The binder covers a mostly helical patch on a DUF2218 domain-containing protein from Actinomycetaceae. This surface is rich in arginine, with histidines, a lysine and an exposed phenylalanine among its other side chains. The binder is a helical miniprotein of 75 residues. All structures and binding outcomes described here are computed, not measured.

Target sequence: MESVATVTTSRAARYGKQLAAHMGRRISASWDGESGSLEFSDSCAVGLHASDEALTMSLKCPSDEIGHFESVIGRHLARFGAREALTVCWIRDDGSEGTTQGPFTPESKPAG

Starting binder sequence: SEMFAKIDKAAKGLSKEELAFYEEHYDEIMYPLYNELTATMSDEEQDEFEASPEVQKLFLKEFRKYKKEYDKKHN

Predicted complex (target, then binder):
């Protein structure tokens, strides 16, 4: 099963780099400046691609795990992109409803 | 990437208690601290920050502040 999120941002390459580096502490990850991947298991991986206007994340995963990995990836991205209030909406290729993560609000400063 | 490797290197200078906290709470620590540290930076400034040796010192300072506040709330 495949699921795709397209996140509108001018900082796509930065977020892709951050995701790959951050997740790469625990899993096999790569980033070449424009594209990359995160390999969660032999059967679960996400491809990353940055344009000037969006970060596209293409998740391939077993159907019974896909919601979990949508949440893992989407929460990590939305937290990196909190100052832009990024929302990550997934669209699955089988017509089933994808999940949504974010936005996360940066902590508010006191009256000022 | 090089920035997260530098931060992990700084973490080796933590006390035993601090290191245990860092390892248990890595995801909860990294996002608020990274976002706070880079909040006002342009893309160029952020690139220079991530490449600089100063990232270790700044992270360590902010980490200790974060842990102190966390301990006050949970102790």
């Amino acid at each position: 099963m495949e699921s795709v999120a397209t996140v509108t941002t001018s900082r796509a390459a930065r977020y892709g780099k951050q995701l790959a580096a951050h997740m790469g502490r625990r899993i096999s990850a790569s980033w070449d400046g424009e594209s990359g991947s995160l390999e969660f298991s032999d059967s679960c991986a996400v491809g990353l691609h940055a344009s000037d206007e969006a970060l596209t994340m293409s998740l391939k995963c077993p159907s019974d795990e896909i919601g979990h990995f949508e949440s893992v990836i989407g929460r990590h991205l939305a937290r990196f992109g909190a100052r832009e209030a990024l929302t990550v909406c997934w669209i699955r290729d089988d017509g089933s409803e994808g999940t949504t993560q974010g936005p996360f609000t940066p902590e508010s400063k006191p009256a000022g | 990437s090089e920035m997260f490797a530098k931060i992990d290197k700084a973490a080796k200078g933590l006390s035993k208690e601090e290191l245990a906290f860092y390892e248990e709470h890595y995801d909860e620590i990294m996002y608020p601290l990274y976002n706070e540290l880079t909040a006002t930076m342009s893309d160029e400034e952020q690139d220079e920050f991530e490449a600089s040796p100063e990232v270790q010192k700044l992270f360590l300072k902010e980490f200790r502040k974060y842990k102190k506040e966390y301990d006050k709330k949970h102790n």

In the starting model, the binder's first helix lies against target A21, H22, R25 and F80. Its second helix runs from target R25 and R26 past H22, H76, R79 and F80 to R83, and its third faces target R11, R14 and K17. Each step makes one change to the parent sequence, the best design up to that point, and is compared with it.

Step 1 changes E to F at position 50 and is predicted to impair binding severely. In the parent, this third-helix glutamate forms salt bridges with target R14 and K17. The variant cannot be placed reliably on the target. A phenyl ring has no charge to offer these basic side chains, which probably accounts for the loss. E50 stays.

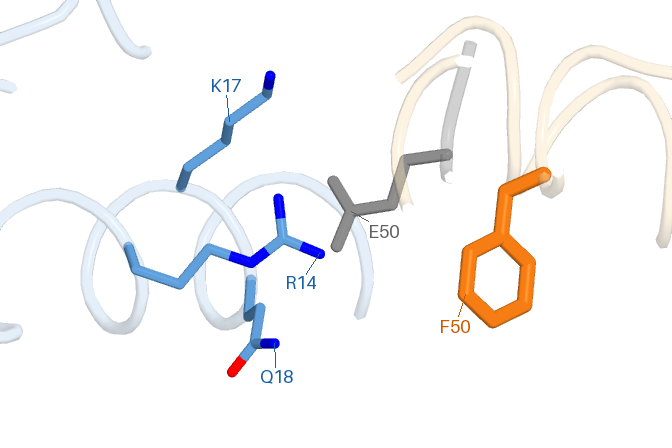
E to F at binder position 50 near target R14, K17 and Q18, with the old side chain in gray, the new one in orange and target residues in blue. In every panel, a dashed line is a polar contact in that particular model; only those that persist from model to model count as bonds in the text.

Step 2, A to L at position 39, scores below the parent sequence. This second-helix alanine only grazes target R83, and the leucine variant has no dependable bound model. So marginal a contact does little to explain the result, though a branched, nonpolar group may suit this charged spot poorly. The change is dropped.

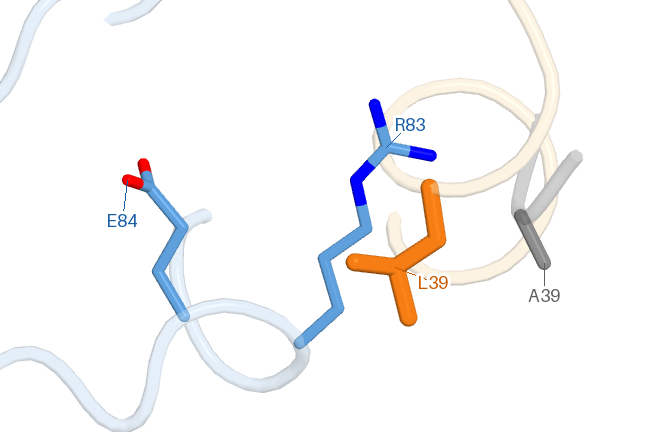
A to L at binder position 39, overlaid on the parent's pose, with target R83 and E84.

In step 3, Y to L at position 22 leaves predicted affinity about the same. The tyrosine, in the second helix, brushes target R25, while leucine makes no consistent contact. Elsewhere, binder F4 and D8 lose their packing against target F80 and R25 respectively, and binder Y34 loses a hydrogen bond to target Q18. These contacts appear to matter little. With nothing gained, the parent keeps Y22.

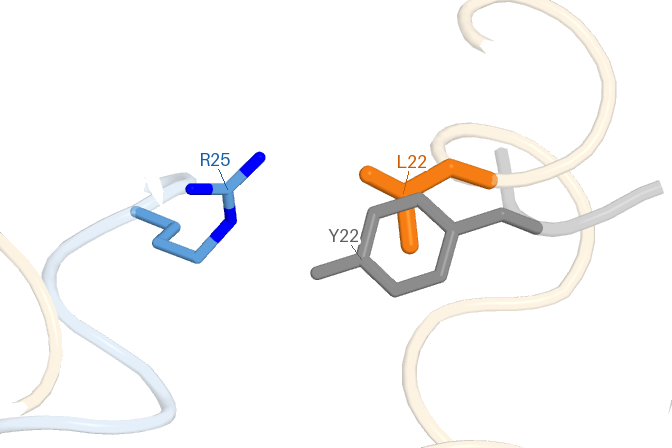
Y to L at binder position 22, with target R25.

Step 4 changes N to R at position 35, and predicted affinity is lower. The second-helix asparagine hydrogen-bonds to the backbone of target R79; with arginine, the binder's placement becomes uncertain. The longer side chain may be unable to make that bond, and it brings positive charge close to a target arginine. N35 is retained.

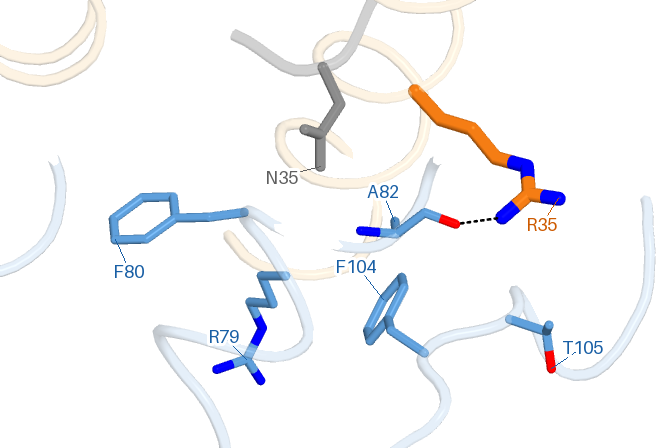
N to R at binder position 35, with target R79, F80, A82, F104 and T105.

With D to T at position 27, step 5 scores far below the parent. From the second helix, the aspartate hydrogen-bonds to target H22 and forms a salt bridge with target R26. No trustworthy complex emerges for the variant. Threonine can hydrogen-bond but is neutral, so the missing carboxylate is a likely cause. The change is discarded.

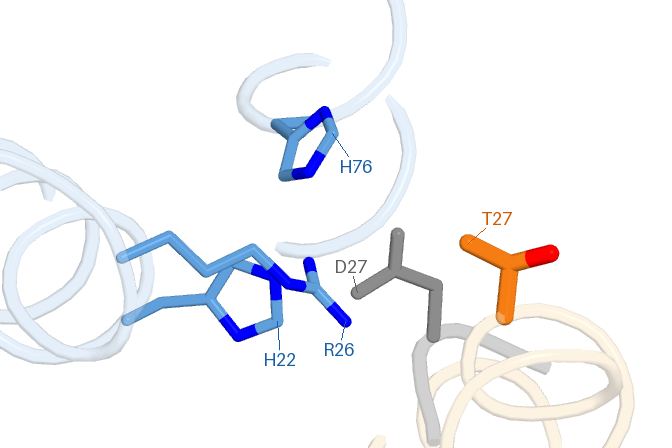
D to T at binder position 27, with target H22, R26 and H76.

Step 6, D to A at position 43, is predicted to impair binding greatly. This third-helix aspartate pairs with target R11 and R14, and also lies against R14 and shares a backbone hydrogen bond with it. The alanine variant finds no well-defined position. A methyl group cannot balance the arginines' charge, which suggests that the salt bridges help hold this helix in place. D43 stays.

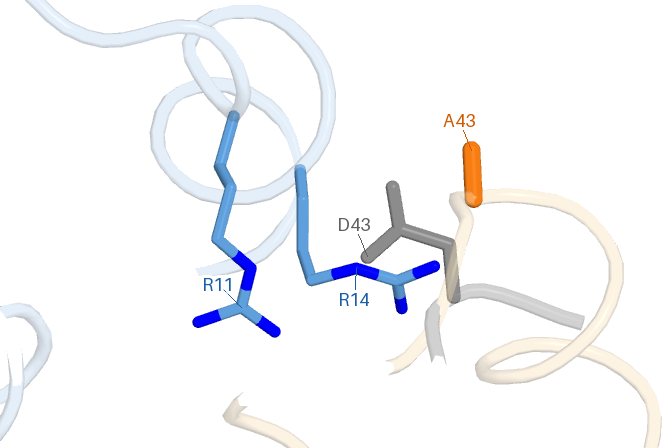
D to A at binder position 43, overlaid on the parent's pose, with target R11 and R14.

Predicted affinity is lower in step 7, which changes F to M at position 4. The ring extends from the first helix to rest on target A21, H22 and F80. How the methionine variant sits is unresolved. Both residues are hydrophobic, so the flat, rigid shape of phenylalanine may be what this patch prefers. F4 is kept.

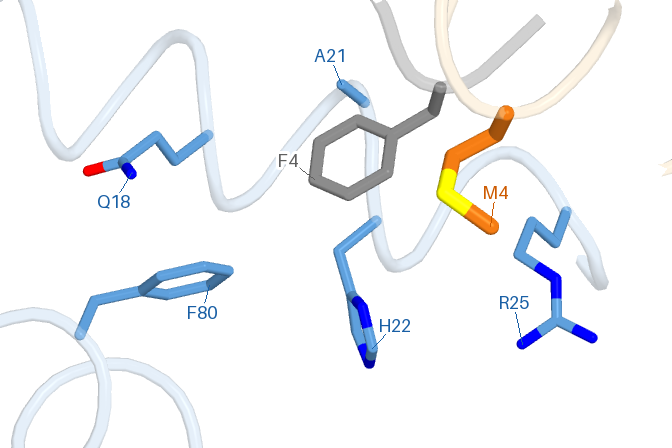
F to M at binder position 4, with target Q18, A21, H22, R25 and F80.

Step 8 changes M to L at position 30 and scores below the parent. The second-helix methionine lies against target H22, and the leucine variant yields no reliable arrangement. An unbranched, flexible chain may fit around the histidine ring more easily than a branched one of similar size. The parent keeps M30.

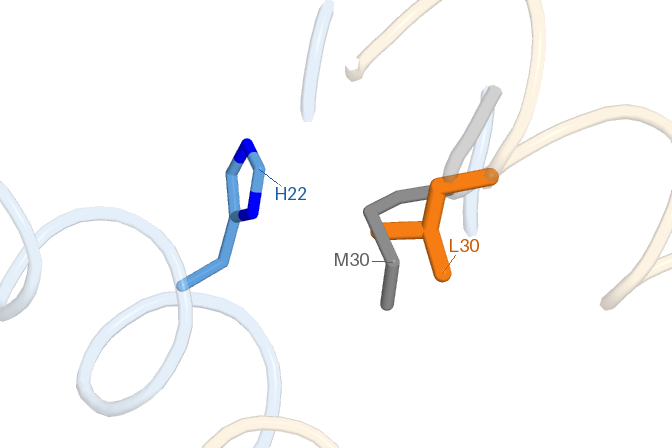
M to L at binder position 30, with target H22.

In step 9, E to D at position 23 is predicted to impair binding sharply. This second-helix glutamate makes only a glancing contact with target R25, yet the variant's binding mode is undetermined. The parent's contacts do not explain a loss this large. Aspartate keeps the charge, so its shorter reach or weaker preference for helices may be responsible. E23 remains.

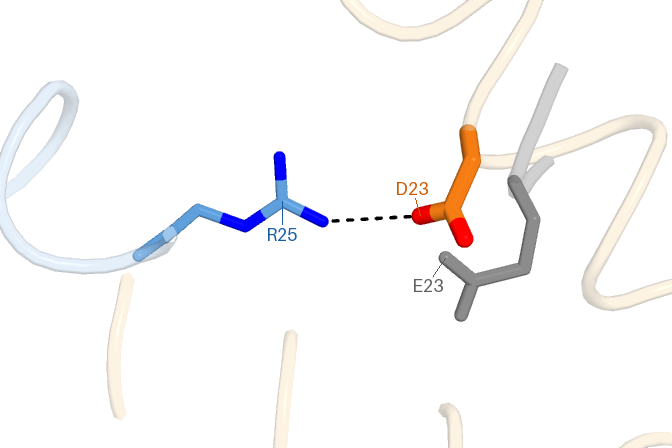
E to D at binder position 23, with target R25.

Step 10, D to G at position 47, gives a much lower predicted affinity. The aspartate forms a salt bridge with target R14, and the glycine variant cannot be positioned with confidence. Glycine removes the charge and may also loosen the third helix; this step cannot separate the two effects. The change is set aside.

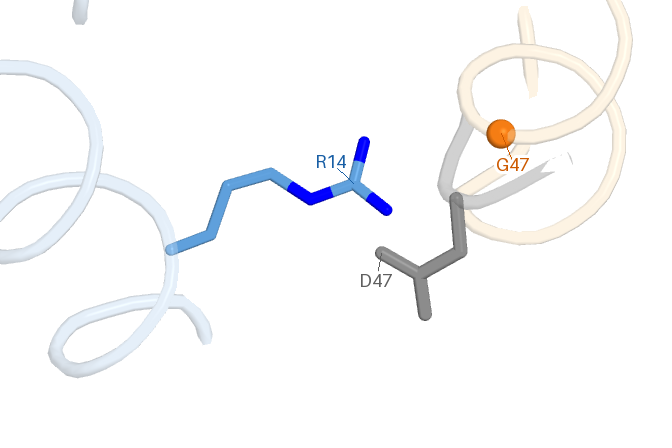
D to G at binder position 47, with target R14.

Step 11 changes D to M at position 27 and is predicted to impair binding, though less severely than threonine. Again there is no dependable model of the complex. Methionine cannot replace the salt bridge to target R26 and is a poor hydrogen-bond partner for target H22. Since both a polar and a nonpolar neutral residue lose ground, the carboxylate seems to be what counts. D27 stays.

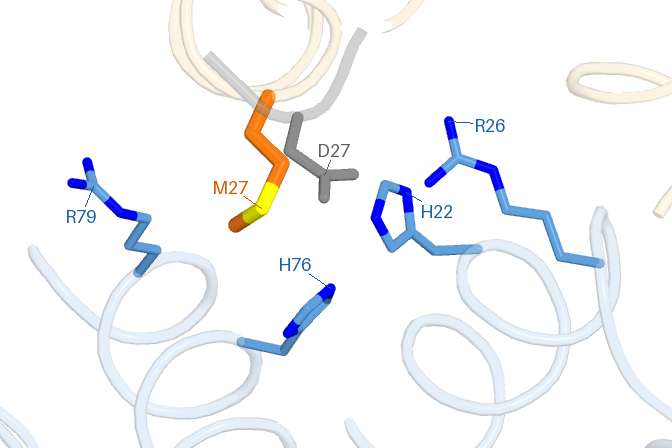
D to M at binder position 27, with target H22, R26, H76 and R79.

With D to I at position 43, step 12 scores far below the parent. The variant has no settled placement, and isoleucine cannot make the aspartate's salt bridges to target R11 and R14. Extra hydrophobic bulk does not rescue the loss seen with alanine, which supports a need for negative charge here. The parent is unchanged.

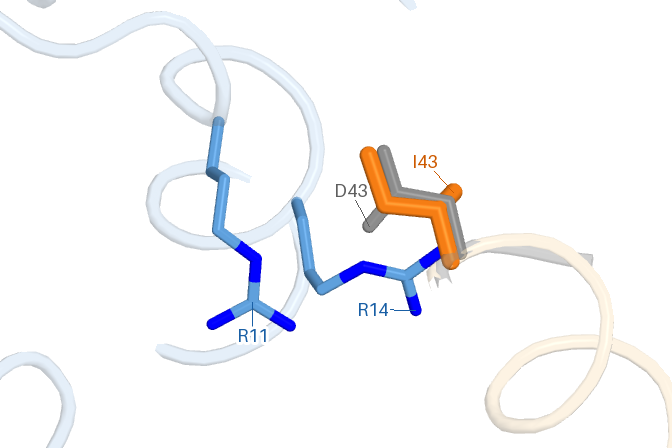
D to I at binder position 43, overlaid on the parent's pose, with target R11 and R14.

Step 13 changes T to D at position 38 and is predicted to improve binding greatly. The second-helix threonine has only a backbone hydrogen bond with target R83. Aspartate lies against R83 and forms salt bridges with both it and target R11. A carboxylate linking these arginines is the likeliest source of the gain.

Contacts also shift farther away. Binder F4 trades packing on target F80 for R25, and binder Y26 gains a hydrogen bond to the backbone of target H22 and contact with target R26. Binder D8 no longer packs against target R25, and binder Y34 loses its bond to target Q18. The D38 variant becomes the parent sequence.

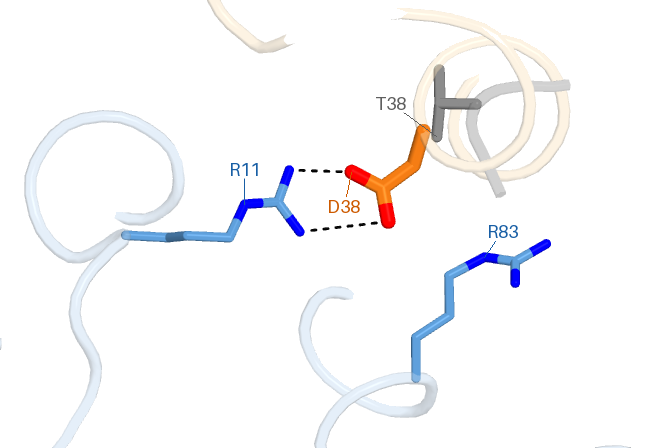
T to D at binder position 38, with target R11 and R83.

Step 14, A to K at position 39, scores above the new parent. Where alanine scarcely reaches target R83, lysine lies along it, and binder S1 also gains contact with target A21. A positive residue beside an arginine is a surprising fit. Its slender chain may provide contact while the charged tip stays in water, an option that leucine, tried in the earlier parent, lacks. K39 is carried forward.

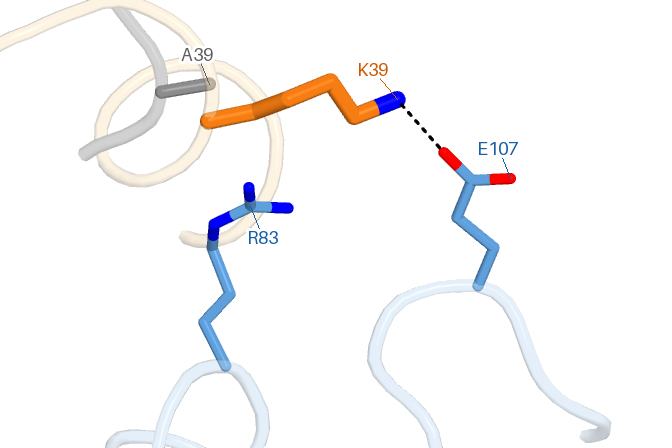
A to K at binder position 39, with target R83 and E107.

In step 15, D to V at position 8 makes predicted affinity much lower. This first-helix aspartate forms a salt bridge with target R25, and the valine variant has no convincing bound model. Valine cannot pair with the arginine and is also a modest helix former, so either property could contribute. D8 is retained.

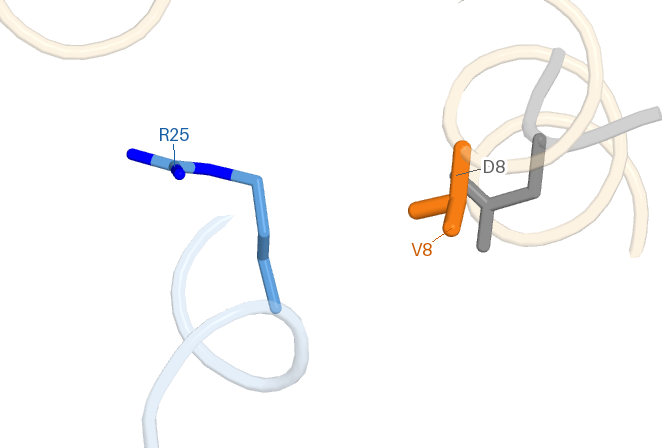
D to V at binder position 8, with target R25.

Step 16 changes Y to S at position 34 and scores far below the parent. In the current parent, this second-helix tyrosine hydrogen-bonds to target H22 and rests against H22 and F80. Serine still touches F80 and bonds to target Q18, but leaves H22. Binder Y26 loses its bond to the target H22 backbone and its packing on target R26, and binder D38 loses packing on target R83. A salt bridge gained between binder E50 and target K17 does not compensate. The large ring probably fills space that helps seat the whole helix, and Y34 stays.

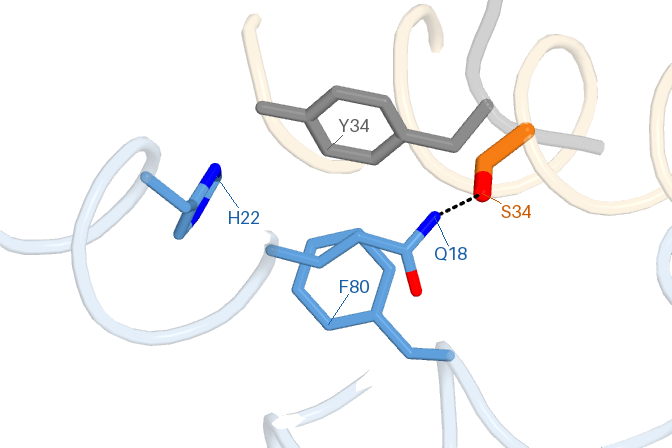
Y to S at binder position 34, with target Q18, H22 and F80.

Step 17, Y to F at position 31, is predicted to improve binding. This second-helix tyrosine sits against target H76, R79 and F80 and hydrogen-bonds to H76. Phenylalanine keeps the packing without the hydroxyl, and binder D27 gains a hydrogen bond to H76. The histidine may be better served by the carboxylate, leaving the ring to supply nonpolar contact. F31 joins the parent sequence.

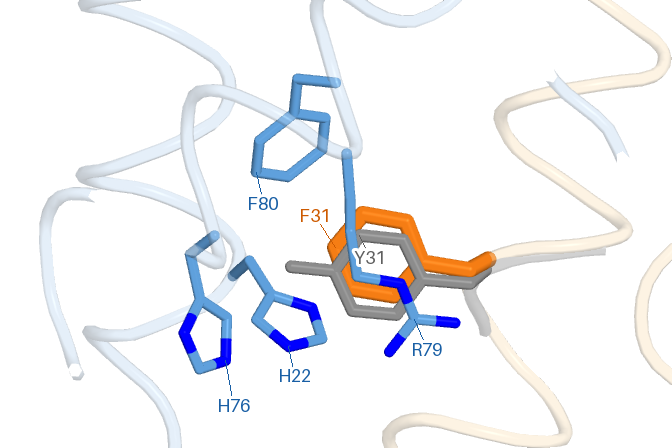
Y to F at binder position 31, with target H22, H76, R79 and F80.

With K to W at position 73, step 18 scores about level with the parent. Neither residue makes a lasting contact with the target from this site in the fourth helix. A large aromatic group presumably adds little when it has no surface to rest on. K73 is kept.

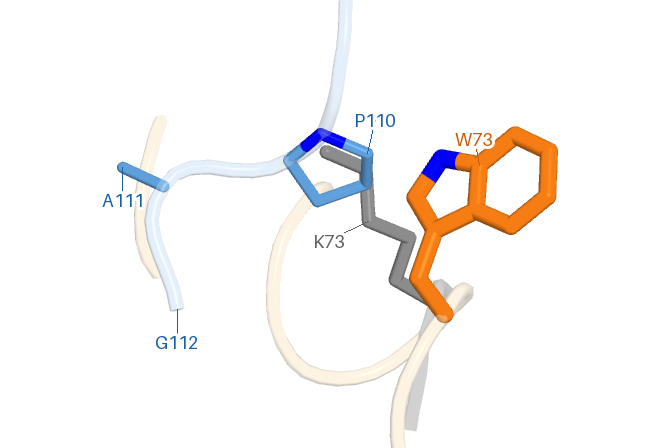
K to W at binder position 73, with target P110, A111 and G112.

Step 19 changes D to E at position 38, and predicted affinity is lower. Glutamate keeps the salt bridge to target R11 and the packing against target R83, but loses both the salt bridge and the backbone hydrogen bond with R83. Binder Y22 gains a hydrogen bond to target R25, while binder Y26 loses one to target H22. Taken with the threonine comparison, this suggests that the site needs both negative charge and aspartate's shorter length. D38 stays.

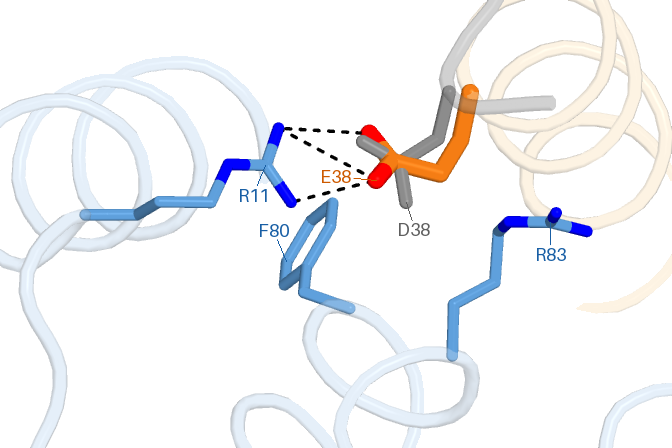
D to E at binder position 38, with target R11, F80 and R83.

The best design overall carries T to D at position 38, A to K at position 39 and Y to F at position 31. It scores far above the starting sequence, and its interface is modelled with confidence.

Final binder sequence: SEMFAKIDKAAKGLSKEELAFYEEHYDEIMFPLYNELDKTMSDEEQDEFEASPEVQKLFLKEFRKYKKEYDKKHN

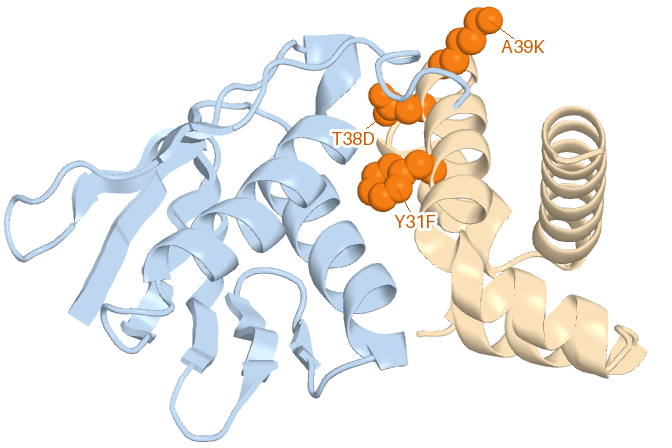
The whole final complex, with the target in pale blue, the binder in pale orange and the side chains that differ from the start as orange spheres.

The predictions favor a binder that meets this target's basic residues with well-placed carboxylates. In the final model, binder D38 links target R11 and R83, and binder D43, D47 and E50 engage the group formed by target R11, R14 and K17. Binder D8 and E23 pair with target R25, while binder D27 hydrogen-bonds to target H22 and H76. Length matters along with charge: aspartate is preferred at position 38 and glutamate at position 23.

Between these charged contacts, the predictions favor aromatic rings. Binder F4 rests on target A21, H22 and R25, binder F31 on target H76, R79 and F80, and binder Y34 on target H22 and F80. Position 31 does better without a hydroxyl, and flexible M30 suits target H22 better than leucine. Lysine is favored at position 39, although its contact with target R83 is not a steady feature of the final model.

The changes to avoid, by these predictions, are neutral replacements for the interface carboxylates, loss of the rings at positions 4 and 34, arginine at position 35 and leucine at position 39. The substitutions tried at peripheral positions 22 and 73 make little predicted difference.